Scientist: This site on a GTP-binding protein mixes exposed aromatic rings with charged and polar groups. How does a helical minibinder cover the greasy patches without leaving buried polar atoms unpaired?

The target is: MRKNAYIINQLSYRNAMSAIENVPDEEPKPAYIFKICLIGNGGVGKTCIARRLCFDTFEANTRLTIGIDFYTWDVPIIVNGKETFLRLSIWDFGGQEQFKKMFSYYIGGANGIFLVFSLYNLNNTLLGLDWWNDHLKKLHHENTPKILVGCKYDLVKEEKKKVNELVIENFRKKHNTIPYYKTSSKENYNIHEIFLDMTKKILDVNNFDYDEILSSK

The starting binder is: MDDLLEDLLEILQEIAKTGSVDELKEAIKEGFDELMEEAEEEGVSDEEIARYVNEFGMYGQELIIYAKRRQ

Structure prediction before any mutation:
Amino acid sequence: MRKNAYIINQLSYRNAMSAIENVPDEEPKPAYIFKICLIGNGGVGKTCIARRLCFDTFEANTRLTIGIDFYTWDVPIIVNGKETFLRLSIWDFGGQEQFKKMFSYYIGGANGIFLVFSLYNLNNTLLGLDWWNDHLKKLHHENTPKILVGCKYDLVKEEKKKVNELVIENFRKKHNTIPYYKTSSKENYNIHEIFLDMTKKILDVNNFDYDEILSSK
Amino acid sequence: MDDLLEDLLEILQEIAKTGSVDELKEAIKEGFDELMEEAEEEGVSDEEIARYVNEFGMYGQELIIYAKRRQ
Repeated sequence: MRKNAYIINQLSYRNAMSAIENVPDEEPKPAYIFKICLIGNGGVGKTCIARRLCFDTFEANTRLTIGIDFYTWDVPIIVNGKETFLRLSIWDFGGQEQFKKMFSYYIGGANGIFLVFSLYNLNNTLLGLDWWNDHLKKLHHENTPKILVGCKYDLVKEEKKKVNELVIENFRKKHNTIPYYKTSSKENYNIHEIFLDMTKKILDVNNFDYDEILSSK
Repeated sequence: MDDLLEDLLEILQEIAKTGSVDELKEAIKEGFDELMEEAEEEGVSDEEIARYVNEFGMYGQELIIYAKRRQ
């Protein structure tokens, strides 16, 4: 099923391109397309992560995401000795309660999942991820690569860092010691790194052929 | 469901050729709503609904990439 979802995504790409007149002759095709979902409460910084990655920009007063927004990021790789690229299809969900009913449909086919909370508003936003993570188990995504992401690290006061780490570690223990990164979209800290790590996890877990991911550090 | 998906994809293709990226994004959001309403009325399994949603979203995203390069 999950390999078929990956193959279906590639077929959908070909169908879209074949129907469009005047596709550039030299337009390269990705070797792989992976669906990555950003999940978390509204206002935690999910959209800021995607915008920093894709546009190298930051806006302090981002609007709440309504529904779904899409972003892409192409990762250069070597496969069978040839330079090519992998395309990440990034689905940025609104974290509002009315959209939780539709979650089971939108997560379908996800190859990787970011569980995002705010280090600035840790208690409200980290605990909100319990519902998401429990629901992912019911939807057969318990083995889908996941990374826990704490945003807005630049806003965390020094005296709170020790207590924050204890709370986060307790959450991780409840959820299979999920890999964890601190990030700052404002400071462009660990943004590329989480997507590169996720890419590698997806490639390895599914035993896809590749030689090297070229975007390191 | 297959007929609806095909109709929606044809609409997105036309918008990608002639419309703005914002118009395309709005059509994608409306298409999600239509797919879920039709799937609920037909009693399609949750697994099948997820497949239709995923295919539609991935297709729409590739059309957004095309539309951005055209503009």

Colleague: Its second and third helices make most of the contact. Every structure and outcome here is computed, and none is measured. Each candidate modifies the working design, the best so far.

Scientist: What about valine in place of the binder's Met58 and isoleucine in place of Leu63, both on helix 3?

Colleague: The candidate ranks worse. Met58 lies against target Asn9, Lys35, Ser89 and Trp91, and Leu63 against target Ala16 and Ile20. No reliable bound arrangement emerges afterward, so new contacts cannot explain the loss.

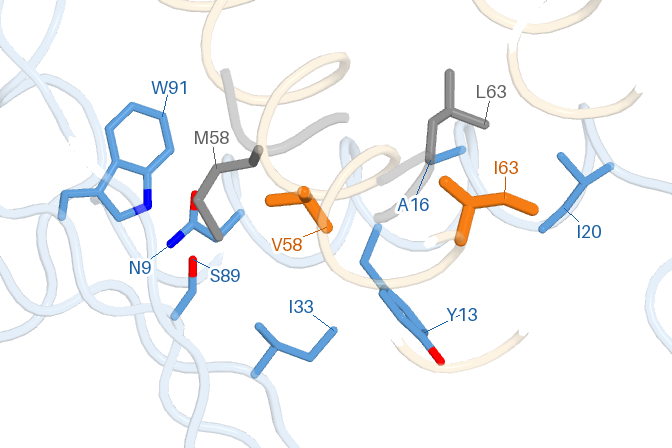
Valine in place of Met58 and isoleucine in place of Leu63, old side chains gray and new orange, with target residues including Ile20 and Trp91 in blue. In every panel, a dashed line is a polar contact in that particular model; the discussion ignores those that don't recur across predictions.

Scientist: And isoleucine in place of Met36, valine in place of Gly57 and alanine in place of Tyr59?

Colleague: The modelled interface improves, making this the working design. Val57 rests on target Phe70 and Trp91, which glycine hardly reaches. Ile36, on helix 2, keeps target Met102 and Tyr105, while Ala59 keeps target Ala16 but loses Asn15. Covering the aromatic rings plausibly helps, though no replacement is isolated.

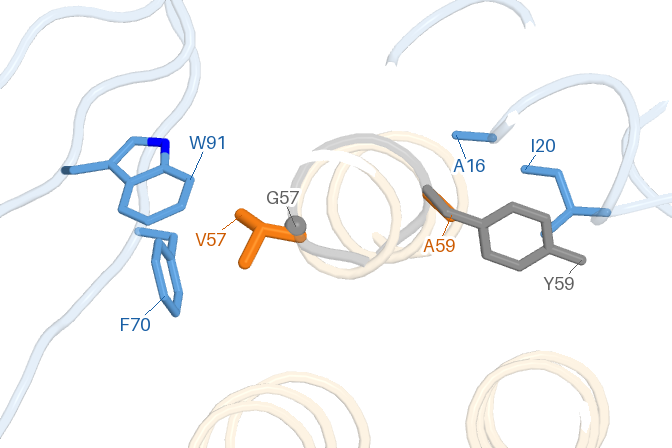
Alanine in place of Tyr59 and valine in place of Gly57 near target Ala16, Phe70 and Trp91, with the old binder overlaid on the new pose.

Scientist: Leucine in place of Glu55, with valine in place of Leu63?

Colleague: Predicted binding is about the same, so neither stays. Leu55 trades a hydrogen bond to target Asn15 for packing against Tyr13 and Ala16, while the shorter Val63 loses target Ile20. The effects may cancel.

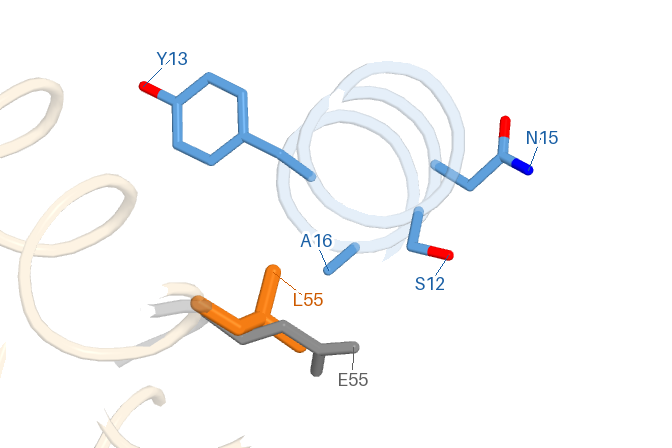
Leucine in place of Glu55 beside target Ser12, Tyr13, Asn15 and Ala16.

Scientist: How about phenylalanine in place of Met58 and arginine in place of Tyr66?

Colleague: This is predicted to bind more tightly, and both carry forward. Phe58 keeps methionine's contacts with target Asn9, Ser12, Tyr13 and Ile33, and adds Ser89. Tyr66 lies against target Val23 and Pro24, whereas Arg66 only grazes the surface, so the ring at 58 seems the likelier contributor.

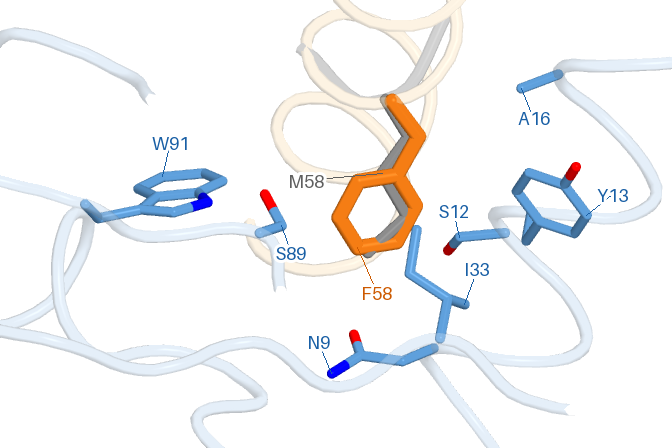
Phenylalanine in place of Met58 among target Asn9, Tyr13, Ile33 and Ser89.

Scientist: Asparagine in place of Phe58, and methionine in place of Gln61?

Colleague: That is a predicted loss. Asn58 retains only target Tyr13. Met61 lies along target Phe70, Tyr71 and Thr72, but forfeits glutamine's hydrogen bonds to Ser89 and the Tyr71 backbone. Either could be costly.

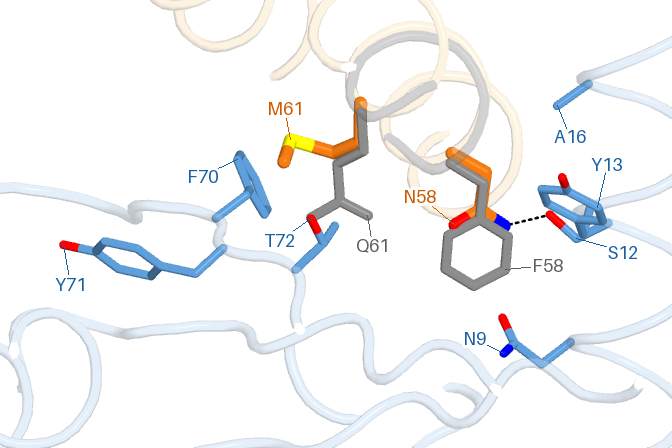
Asparagine in place of Phe58 and methionine in place of Gln61 near target Tyr13, Phe70 and Tyr71.

Scientist: What of tyrosine in place of Phe58 and aspartate in place of Glu62?

Colleague: The ranking hardly moves, and the working design stands. Tyr58 preserves the ring's packing and adds a hydrogen bond to target Asn9. Asp62 keeps the salt bridge to target Arg87 but loses Ile20. Either aromatic ring appears acceptable.

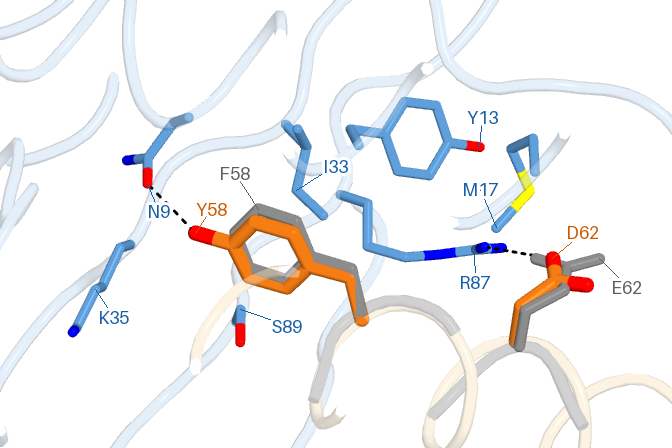
Tyrosine in place of Phe58 and aspartate in place of Glu62 near target Asn9, Met17 and Arg87.

Scientist: Leucine in place of both Ile65 and Arg66?

Colleague: It ranks about level, so neither is kept. Position 65 touches target Arg87 either way. Leu66 meets target Glu27 where arginine makes only glancing contacts, but a hydrocarbon probably offers an acidic neighbour little.

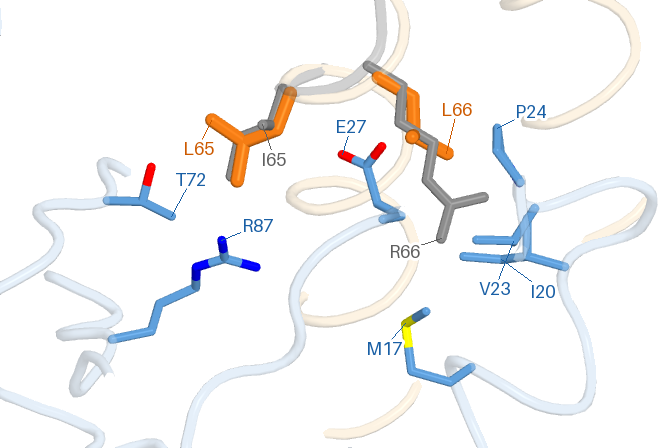
Leucine in place of Ile65 and Arg66 near target Val23, Glu27 and Arg87.

Scientist: Serine in place of Ala50, with leucine in place of Glu55?

Colleague: This is a better predicted binder and becomes the working design. Ser50 sits against target Gly108, as alanine does. Leu55 keeps target Asn15 and Ala16 while losing Ser12, and binder Asp46 gains a hydrogen bond to target Ser104 and contact with Tyr105. Leucine may be easier to bury than glutamate, but its earlier pairing brings no gain, so credit is uncertain.

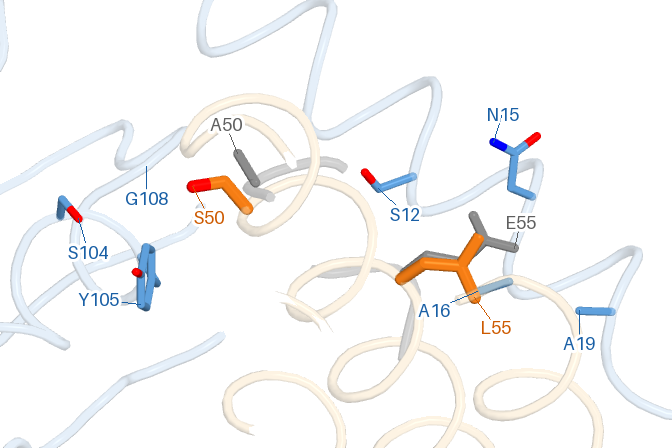
Leucine in place of Glu55 and serine in place of Ala50 near target Asn15, Ala16 and Gly108.

Scientist: And serine in place of Asn54, with aspartate in place of Arg66?

Colleague: The modelled interface deteriorates sharply. Asn54 hydrogen-bonds to target Asn9, Lys35 and the Gly108 backbone; serine keeps only the Lys35 bond. Asp66 also puts negative charge beside target Glu27, where arginine rests. Lost bonds and repulsion may compound each other.

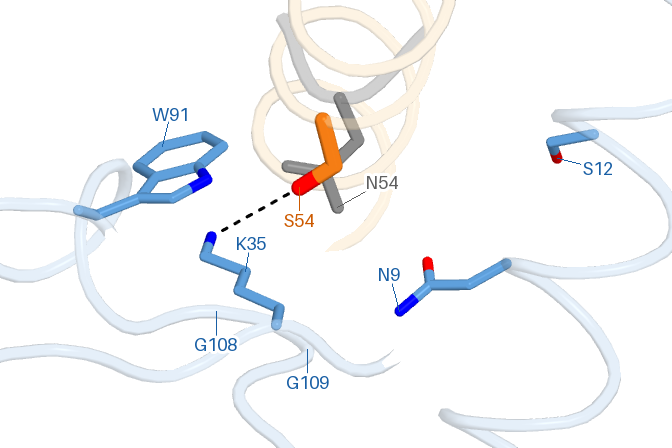
Serine in place of Asn54 near target Asn9, Lys35, Trp91 and Gly108.

Scientist: Threonine in place of Ile15 on helix 1, and phenylalanine in place of Asp33 on helix 2?

Colleague: A predicted gain, and both are adopted. Asp33 has no lasting target contact, whereas Phe33 reaches a hydrophobic patch of target Ile68, Phe99 and Met102. Position 15 has no steady partner either way, so burying that patch is the likelier explanation.

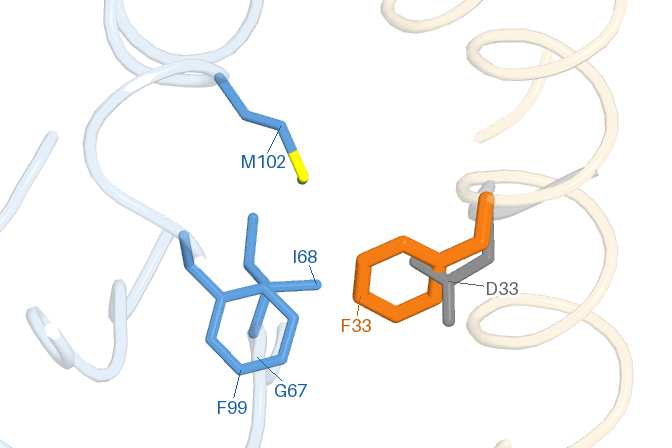
Phenylalanine in place of Asp33 beside target Ile68, Phe99 and Met102.

Scientist: What happens with leucine in place of both Ile49 and Asn54?

Colleague: It is predicted to bind more weakly. Position 49 still touches target Tyr105. Leu54 stays against target Trp91 but cannot hydrogen-bond to Lys35 or the Gly108 backbone, probably leaving those groups poorly paired.

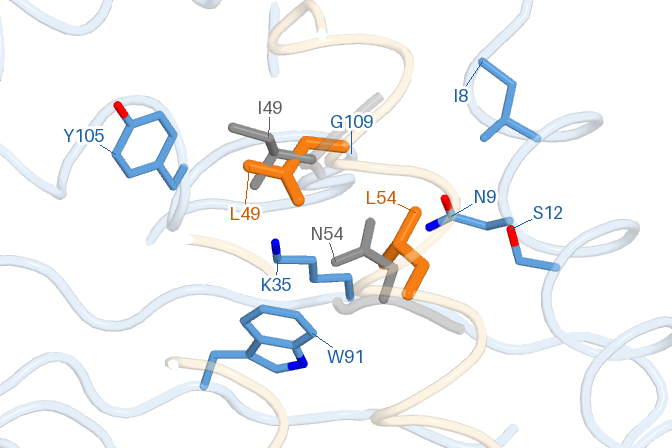
Leucine in place of Asn54 and Ile49 near target Lys35, Trp91 and Tyr105.

Scientist: Serine in place of Phe33, and isoleucine in place of Leu55?

Colleague: That makes a poorer predicted binder. Ser33 abandons target Ile68, Phe99 and Met102, while Ile55 keeps target Asn15 and Ala16 and adds Ser12. This again suggests that the hydrophobic patch matters.

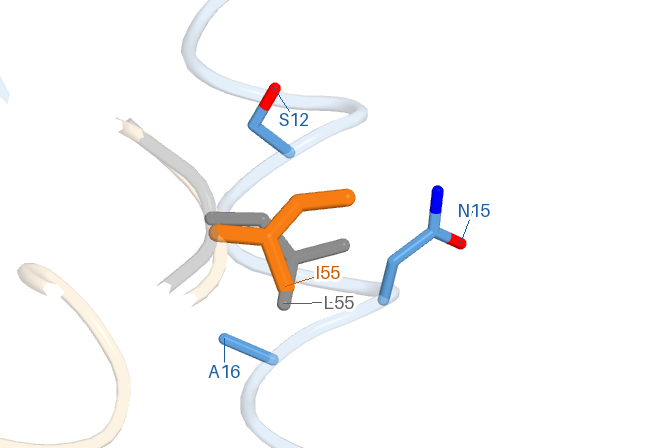
Isoleucine in place of Leu55 beside target Ser12, Asn15 and Ala16.

Scientist: Asparagine in place of Phe58, now with arginine in place of Leu63?

Colleague: It ranks worse. The binder shifts, with Asn58 only brushing target Asn15 and Ser89, and Arg63 leaving target Ile20 to skim Asn22. Losing nonpolar packing at both positions may unseat helix 3.

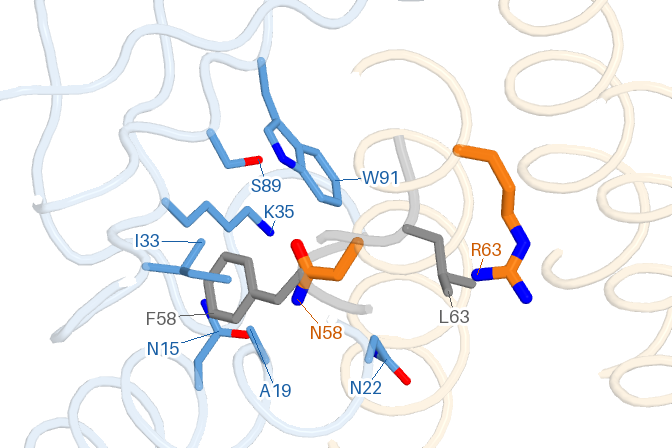
Asparagine in place of Phe58 and arginine in place of Leu63 near target Asn15, Asn22 and Ser89.

Scientist: Tyrosine in place of Arg51, alanine in place of Phe58 and serine in place of Arg66?

Colleague: Together they bring a predicted loss. Tyr51 engages more than arginine, touching target Leu11 and Ser12 and hydrogen-bonding to Asn15. But Ala58 retains only target Tyr13, and Ser66 scarcely reaches target Val23 and Glu27. Those losses apparently outweigh the additions.

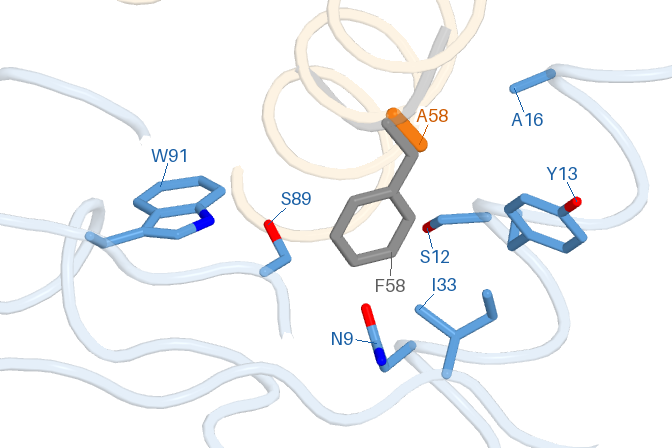
Alanine in place of Phe58 among target Asn9, Tyr13, Ile33 and Ser89.

Scientist: And methionine in place of Ile36, with tyrosine in place of Arg66?

Colleague: Predicted binding weakens. Met36 keeps target Tyr105 and adds Met102, while Tyr66 keeps target Val23 and Glu27 and adds Asn22 and Pro24, so their packing doesn't explain it. Binder Glu40 and Ser50 do lose hydrogen bonds to target Tyr105, which may contribute.

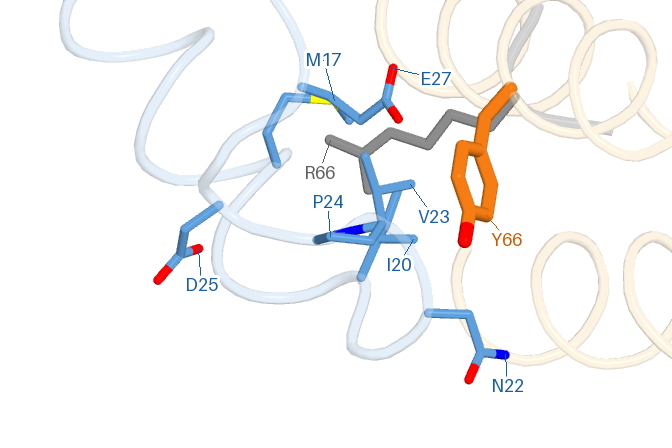
Tyrosine in place of Arg66 near target Asn22, Val23, Pro24 and Glu27.

Scientist: Which design comes out best overall?

Colleague: The one carrying Thr15, Phe33, Ile36, Ser50, Leu55, Val57, Phe58, Ala59 and Arg66. It ranks far better than the start, and its interface is predicted with confidence.

Its sequence is: MDDLLEDLLEILQETAKTGSVDELKEAIKEGFFELIEEAEEEGVSDEEISRYVNLFVFAGQELIIRAKRRQ

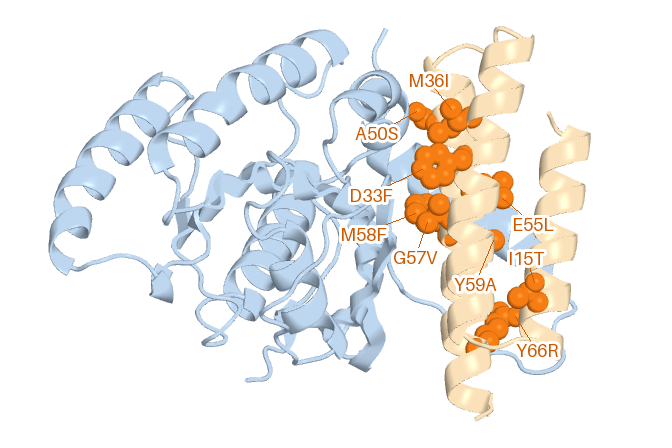
The final complex, with the target pale blue, the binder pale orange and side chains that differ from the start as orange spheres.

Scientist: So what does this target want from a binder?

Colleague: The replacements come in groups, so individual roles are inferred. The predictions favor an aromatic ring at binder position 58, against target Tyr13, Ile33 and Ser89; a large hydrophobic side chain at 33, over target Ile68, Phe99 and Met102; and a compact nonpolar one at 57, on target Phe70 and Trp91.

They also favor keeping polar partners: binder Asn54 for target Lys35 and the Gly108 backbone, binder Gln61 for target Ser89 and the Tyr71 backbone, and an acid at 62 for target Arg87. On the binder, they argue against small side chains at 33 or 58, arginine at 63, negative charge at 66 beside target Glu27, and giving up the hydrogen bonds at 54 or 61.